Q: The target is anti-sigma B factor antagonist/stage II sporulation protein AA (anti-sigma F factor antagonist), from Bacillaceae.

Target sequence: MLEFEKIKTQRLLFVKCKGDLDIECEEIVHEELIPAMIHEKNVRVDFSNVHFVDSSGMGLLISLVKTLKDKDINITIQNINDDILEVFDLLQIPQIIGSDVLLLES

Starting binder: MSDEEVLELAREFAENFDAAKEELRRDPEFREAFAFAVPLIVQLKRRGRELSEEWILRQVRRLRREMEEFGISIEELRRLLERIRRR

Structure prediction before any mutation:
Amino acid sequence: MLEFEKIKTQRLLFVKCKGDLDIECEEIVHEELIPAMIHEKNVRVDFSNVHFVDSSGMGLLISLVKTLKDKDINITIQNINDDILEVFDLLQIPQIIGSDVLLLES
Amino acid sequence: MSDEEVLELAREFAENFDAAKEELRRDPEFREAFAFAVPLIVQLKRRGRELSEEWILRQVRRLRREMEEFGISIEELRRLLERIRRR
Repeated sequence: MLEFEKIKTQRLLFVKCKGDLDIECEEIVHEELIPAMIHEKNVRVDFSNVHFVDSSGMGLLISLVKTLKDKDINITIQNINDDILEVFDLLQIPQIIGSDVLLLES
Repeated sequence: MSDEEVLELAREFAENFDAAKEELRRDPEFREAFAFAVPLIVQLKRRGRELSEEWILRQVRRLRREMEEFGISIEELRRLLERIRRR
């Protein structure tokens, strides 16, 4: 199950995620994450402890990003591991959400 | 279809991963049909024996349920596998 921690500064909401992003996250994304993010200008999501994203989880991520972008909220996701990045590339996730959303690090 | 059949097919796709990746890039219809399986296949290919059997079985069970919900048959996945193998 996905868990998260929110850390807010004056200019940024930082959200650290832990666990798997899958269909079990639907309630968390819609009832906790989006409501926490919707009133911010800048949101940074950290995937350093996210180890698996399935097809349902990718759908939730796309929906979250699209919702925030529709309200002109800047969202970026950092520390995505190589396994997840390969899934994202194969399924063209950067083309769907915008490549500017993904902060790629070596 | 059974959990064991789904797992066997996922492992076969992982064994033919380079061809599967090329087909995912080339064919939007294949990509849409296969999208729900890609995360498990990538894990099987990249992590292999590092994955616990309990975790694998849980993902296979979810995948089987998604296939049933969206009407994707085991025969459809076998046809896709044979297309990849001919490469």

A: Every structure and every change in binding here is computed, not measured.

Q: The binder's Phe70, in helix 3, has no lasting contact with the target. Is predicted binding enhanced by F70E?

A: Yes, enhanced, and this mutant becomes the incumbent. Glu70 makes no lasting contact either, so the interface does not explain the gain.

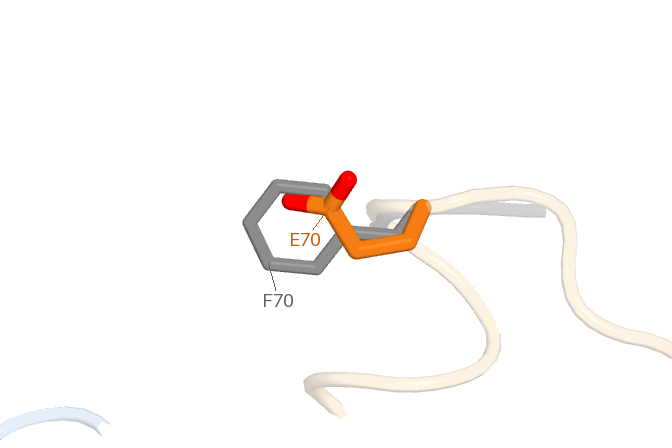
F70E, with no target residue near enough to draw; close-ups show the old side chain in gray, the new in orange and target residues in blue. These views use one predicted model apiece and draw its polar contacts as dashes; some don't hold up in repeat predictions, and the text doesn't count them.

Q: Phe17, in binder helix 1, rests against the target's Glu86 and Leu90. After F17Y, how well is the binder expected to bind?

A: Probably about as well as before, so the incumbent stays. Tyr17 hydrogen-bonds to Glu86 but leaves Leu90, and the binder's Arg46 loses its salt bridge to Glu86. These changes may cancel.

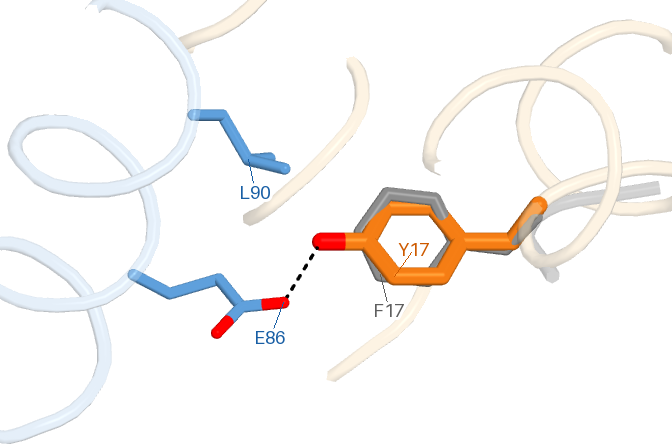
F17Y beside the target's Glu86 and Leu90.

Q: Glu66, in binder helix 3, hydrogen-bonds to the target's Ser55. Will the target be bound less tightly after E66Q?

A: No, about equally tightly in the prediction, and the substitution is not kept. Gln66 makes the same hydrogen bond, which suggests the charge is dispensable.

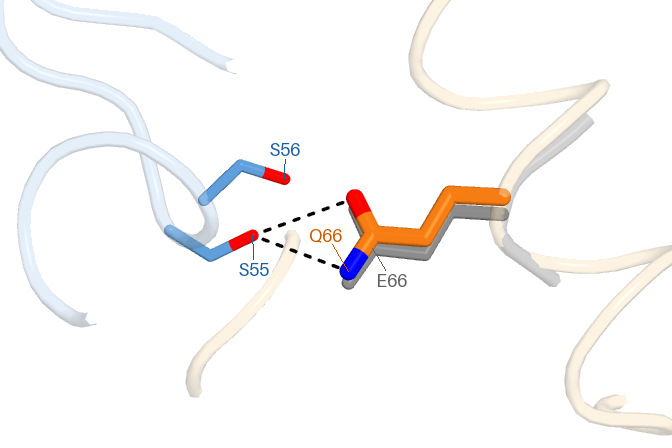
E66Q with the target's Ser55 and Ser56.

Q: In binder helix 2, Phe36 grazes the target's Ser55, and Arg47 forms a salt bridge with its Asp83. What's the likely effect of F36Y with R47A?

A: Likely a large loss in binding, so both are dropped. Tyr36 settles against Ser55, while Ala47 loses hold of Asp83. The binder's Lys45 replaces Arg46 in pairing with Glu86, and its Pro39 leaves the target's Met58. Losing the Asp83 bridge may matter, but the substitutions cannot be judged separately.

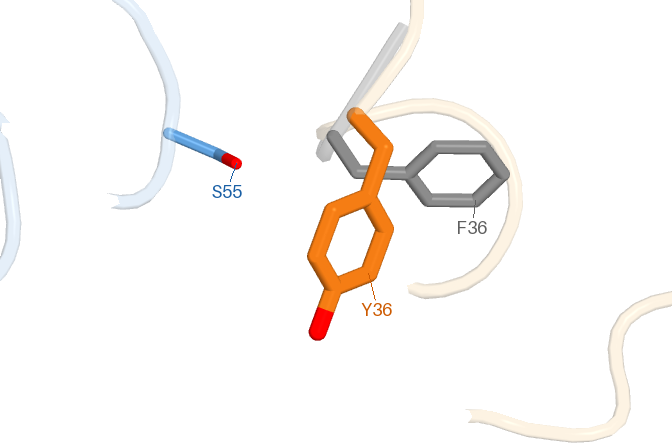
F36Y next to the target's Ser55.

Q: Gln59, in binder helix 3, lies against the target's Phe52. Might the Q59I mutant be expected to bind more poorly?

A: Yes, much poorer binding is expected, and it is rejected. No reliable bound arrangement emerges. Perhaps branched, nonpolar isoleucine fits badly where a flexible polar side chain lay.

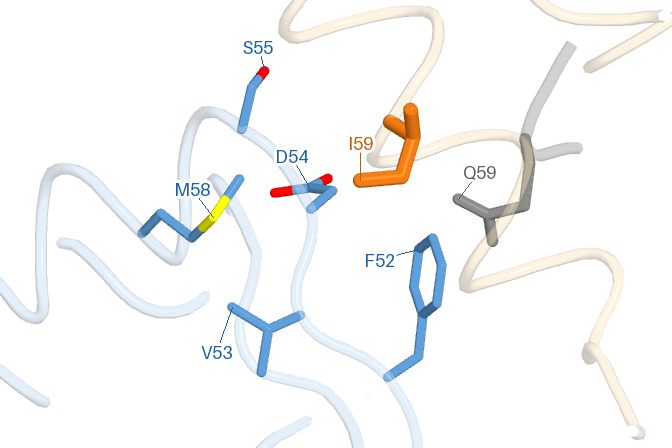
Q59I overlaid on the earlier design's pose, near target residues including Phe52, Asp54 and Met58.

Q: Arg46, in binder helix 2, touches the target's Asp82 and forms salt bridges with Asp83 and Glu86. Is predicted binding enhanced by R46W?

A: No, diminished, and the incumbent stands. Trp46 lies against the same acidic residues and hydrogen-bonds to Glu86, but the salt bridges are gone. This patch seems to favor positive charge over bulk.

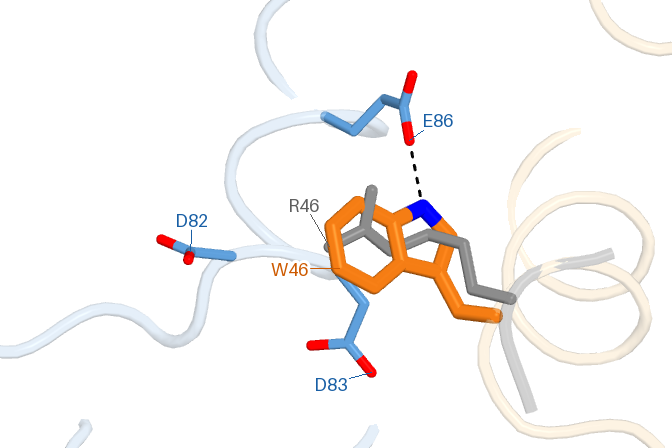
R46W against the target's Asp82, Asp83 and Glu86.

Q: The binder's Arg47 pairs with the target's Asp83. After R47Y, how well is the binder expected to bind?

A: Probably about as well as before, so arginine stays. Tyr47 leans on Asp83 and hydrogen-bonds to it, although the binder's Arg46 loses its bridge there. A neutral hydrogen-bond donor apparently suffices at position 47.

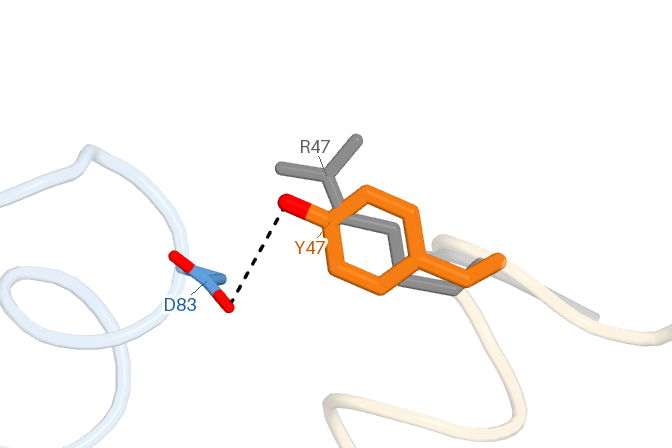
R47Y beside the target's Asp83.

Q: Ala35, in binder helix 2, sits against the target's Leu91, and the binder's Glu66 bonds to Ser55. Will the target be bound less tightly after A35P with E66W?

A: Yes, far less tightly by prediction, and neither is kept. The mutant has no dependable placement on the target. Proline could distort the helix, or tryptophan could crowd a polar site; either might be responsible.

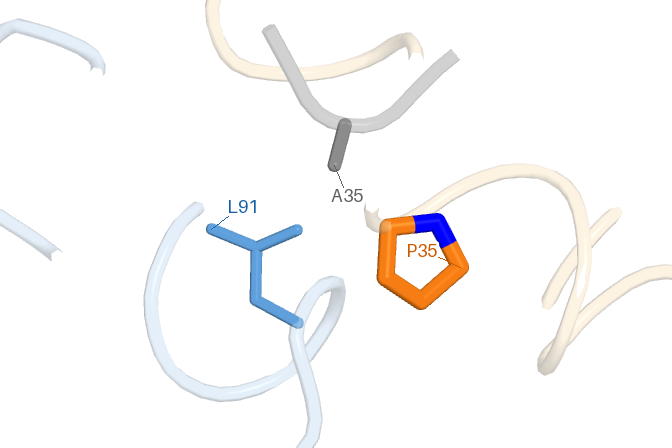
A35P by the target's Leu91.

Q: Val42, in binder helix 2, nestles against the target's Asp83 and Val87, while the binder's Glu66 bonds to Ser55. What's the likely effect of V42R with E66Y?

A: Likely a large loss in binding, with no trustworthy complex, so both are discarded. Arginine may be too long for the space by Val87, but tyrosine at 66 could also be at fault.

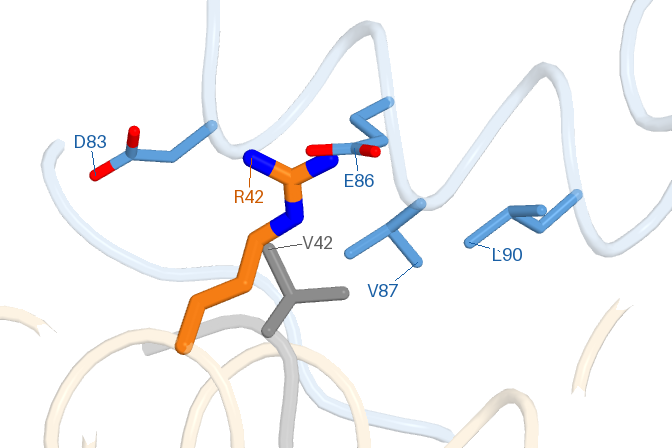
V42R overlaid on the earlier design's pose, with the target's Asp83, Glu86, Val87 and Leu90.

Q: Leu40, in binder helix 2, only brushes the target's Phe52. Might the L40M mutant be expected to bind more poorly?

A: Yes, far poorer binding is expected, and leucine stays. The mutant finds no convincing position on the target. So slight a contact does not explain this; Leu40 may support the binder's own fold.

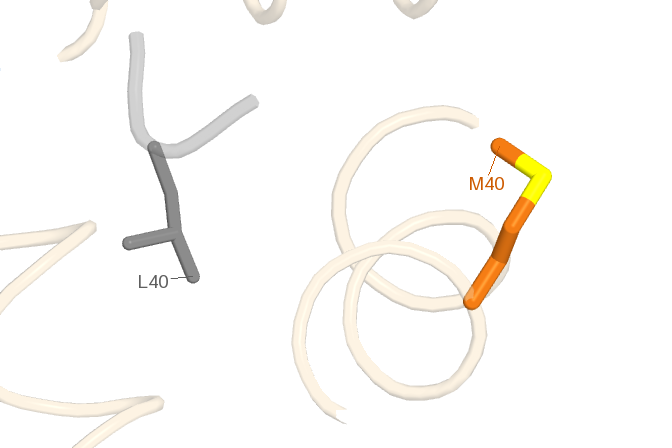
L40M overlaid on the earlier design's pose, with no target residue near enough to draw.

Q: The binder's Phe17 touches the target's Glu86 and Leu90, and its Gln59 touches Phe52. Is predicted binding enhanced by F17Y with Q59R?

A: Yes, enhanced, and both enter the new incumbent. Tyr17 again hydrogen-bonds to Glu86 as the binder's Arg46 lets go of it. Arg59 stays against Phe52 and adds salt bridges to the target's loop residues Asp20 and Asp22. Since F17Y alone changes little, the gain probably comes from arginine reaching these acids.

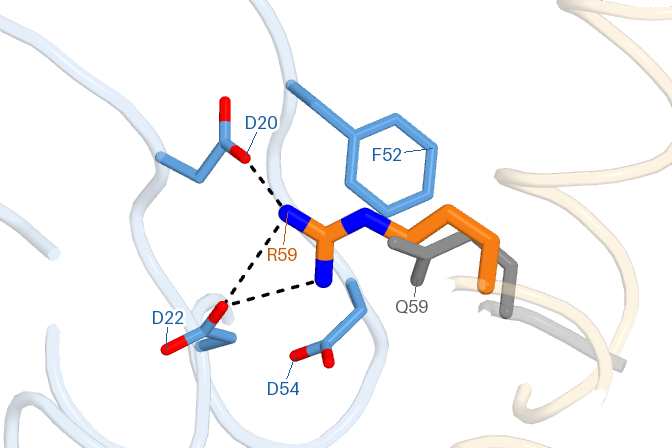
Q59R among the target's Asp20, Asp22, Phe52 and Asp54.

Q: The binder's Val42 now rests on the target's Glu86 and Val87. After V42N, how well is the binder expected to bind?

A: Probably much less well than before, and the mutant is set aside. No credible complex is predicted. Asparagine is close to valine in size, so its polarity may be what suits Val87 poorly.

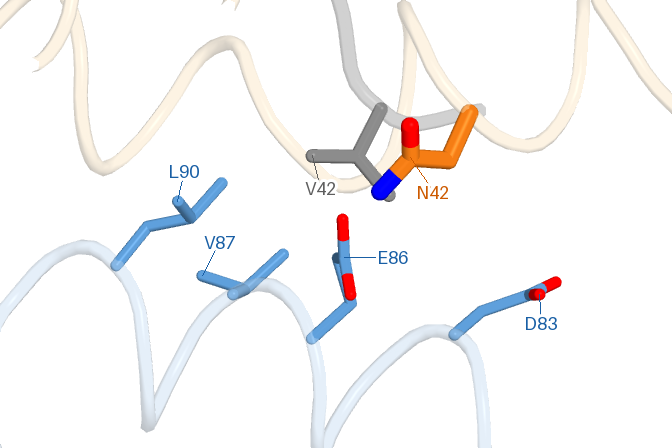
V42N overlaid on the earlier design's pose, with the target's Asp83, Glu86, Val87 and Leu90.

Q: Gln43, in binder helix 2, touches the target's Phe52 and hydrogen-bonds to Asp83. Will the target be bound less tightly after Q43E?

A: Yes, less tightly in the prediction, so glutamine remains. Glu43 still reaches Phe52, but the hydrogen bond gives way to a negative charge beside Asp83, which probably repels it. The binder's Arg59 also loses its bridge to Asp22.

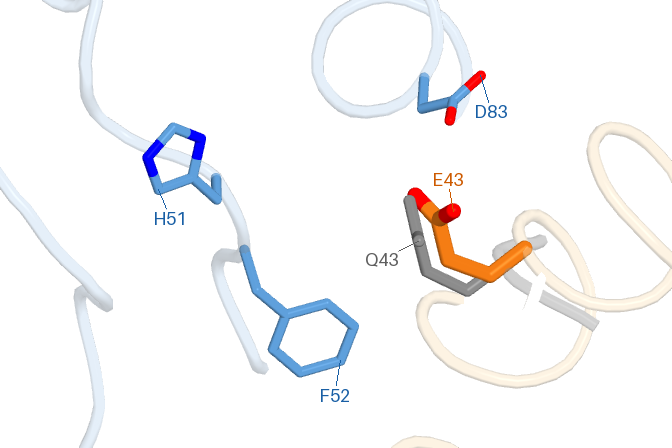
Q43E with the target's His51, Phe52 and Asp83.

Q: The binder's Phe36 skims the target's Ser55. What's the likely effect of F36P?

A: Likely a gain in binding, making this the incumbent. Pro36 also just skims Ser55. Elsewhere, the binder's Arg59 gains a salt bridge to Asp54, Val38 meets Val87 and Val42 meets Asp83, while Pro39 leaves Val53. Proline may reshape helix 2 so that these residues seat better.

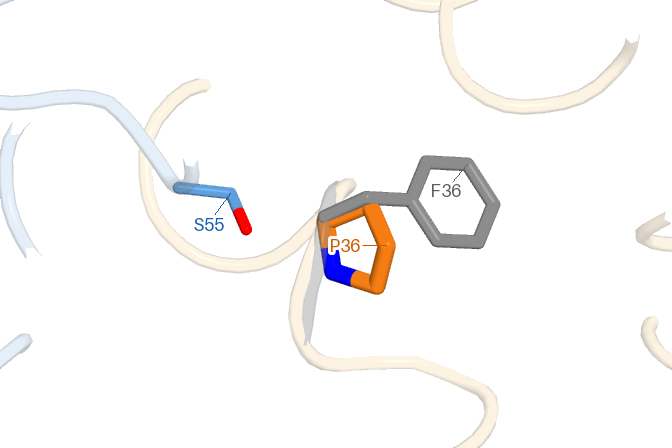
F36P near the target's Ser55.

Q: The binder's Gln43 still touches the target's Phe52 and bonds to Asp83. Might the Q43D mutant be expected to bind more poorly?

A: Yes, much poorer binding is expected, and it is not adopted. Asp43 puts negative charge near Asp83 and loses Phe52 too. The binder's Arg59 loses its bridges to Asp22 and Asp54, and its Glu66 comes close to the like-charged Asp54. Repulsion plus a shorter reach may explain the larger loss than with glutamate.

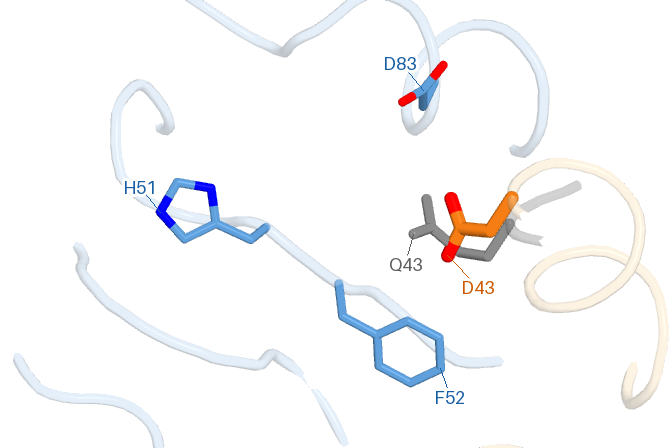
Q43D with the target's His51, Phe52 and Asp83.

Q: The binder's Arg46 lies against the target's Asp82 and forms a salt bridge with Asp83. Is predicted binding enhanced by R46V?

A: No, diminished, so arginine is retained. Val46 scarcely reaches Asp83. Like tryptophan, it lacks the positive charge this patch seems to favor.

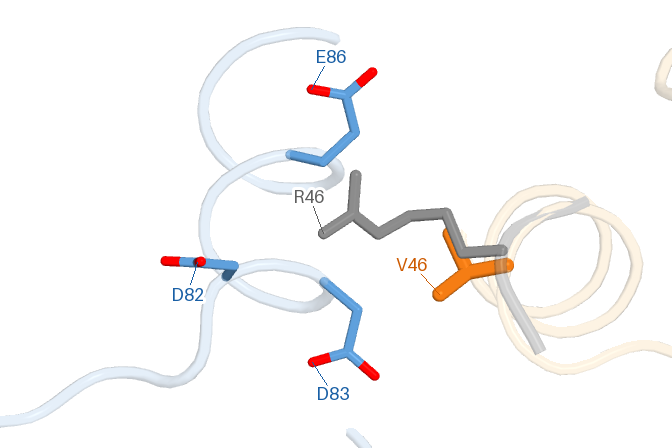
R46V facing the target's Asp82, Asp83 and Glu86.

Q: Glu32, in binder helix 2, makes no persistent contact with the target. After E32R, how well is the binder expected to bind?

A: Probably about as well as before, and the incumbent holds. Arg32 makes no persistent contact either, which is presumably why reversing the charge matters little.

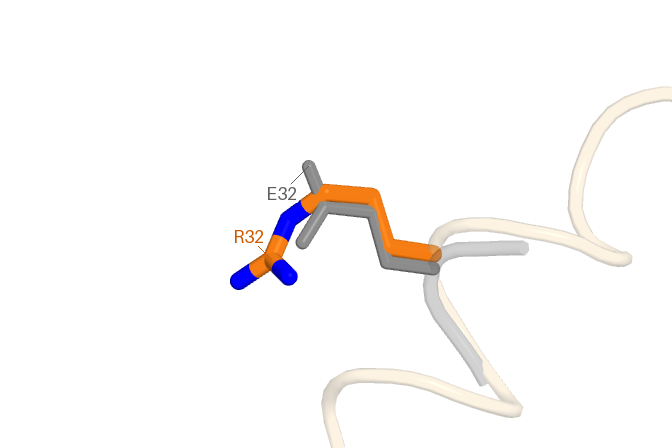
E32R, with no target residue near enough to draw.

Q: Which design is best overall?

A: The one carrying F70E, F17Y, Q59R and F36P. It is predicted to bind far better than the starting binder, with a confidently modelled interface.

Final sequence: MSDEEVLELAREFAENYDAAKEELRRDPEFREAFAPAVPLIVQLKRRGRELSEEWILRRVRRLRREMEEEGISIEELRRLLERIRRR

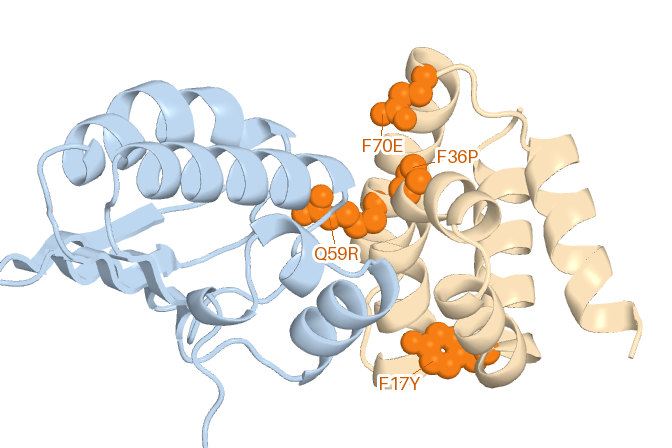
The whole final complex, with the target pale blue, the binder pale orange and side chains that differ from the start as orange spheres.

Q: What does this target want from a binder?

A: The predictions favor a nonpolar center with positive charges and hydrogen-bond donors around it. The binder's Leu24, Ala35, Val38, Pro39 and Val42 cover the target's Val87, Leu90 and Leu91, while Pro39 and Trp55 meet Phe52. Of these, only position 42 is varied alone, and it prefers valine to asparagine.

For the target's acids, the predictions favor binder arginine at 59, facing Asp20, Asp22 and Asp54, and at 46, facing Asp82 and Asp83. Asp83 also suits neutral glutamine at 43 and either arginine or tyrosine at 47. The binder's Tyr17 and Lys21 engage Glu86, its Arg31 bonds to Gln92, and glutamate or glutamine at 66 serves Ser55. Binder Pro36 and Glu70 are favored too, apparently indirectly.

The predictions argue against acids at binder position 43, uncharged replacements at 46, isoleucine at 59 and methionine at 40. Proline at 35, arginine at 42, aromatics at 66, tyrosine at 36 and alanine at 47 remain suspect, though each fares badly only as part of a pair.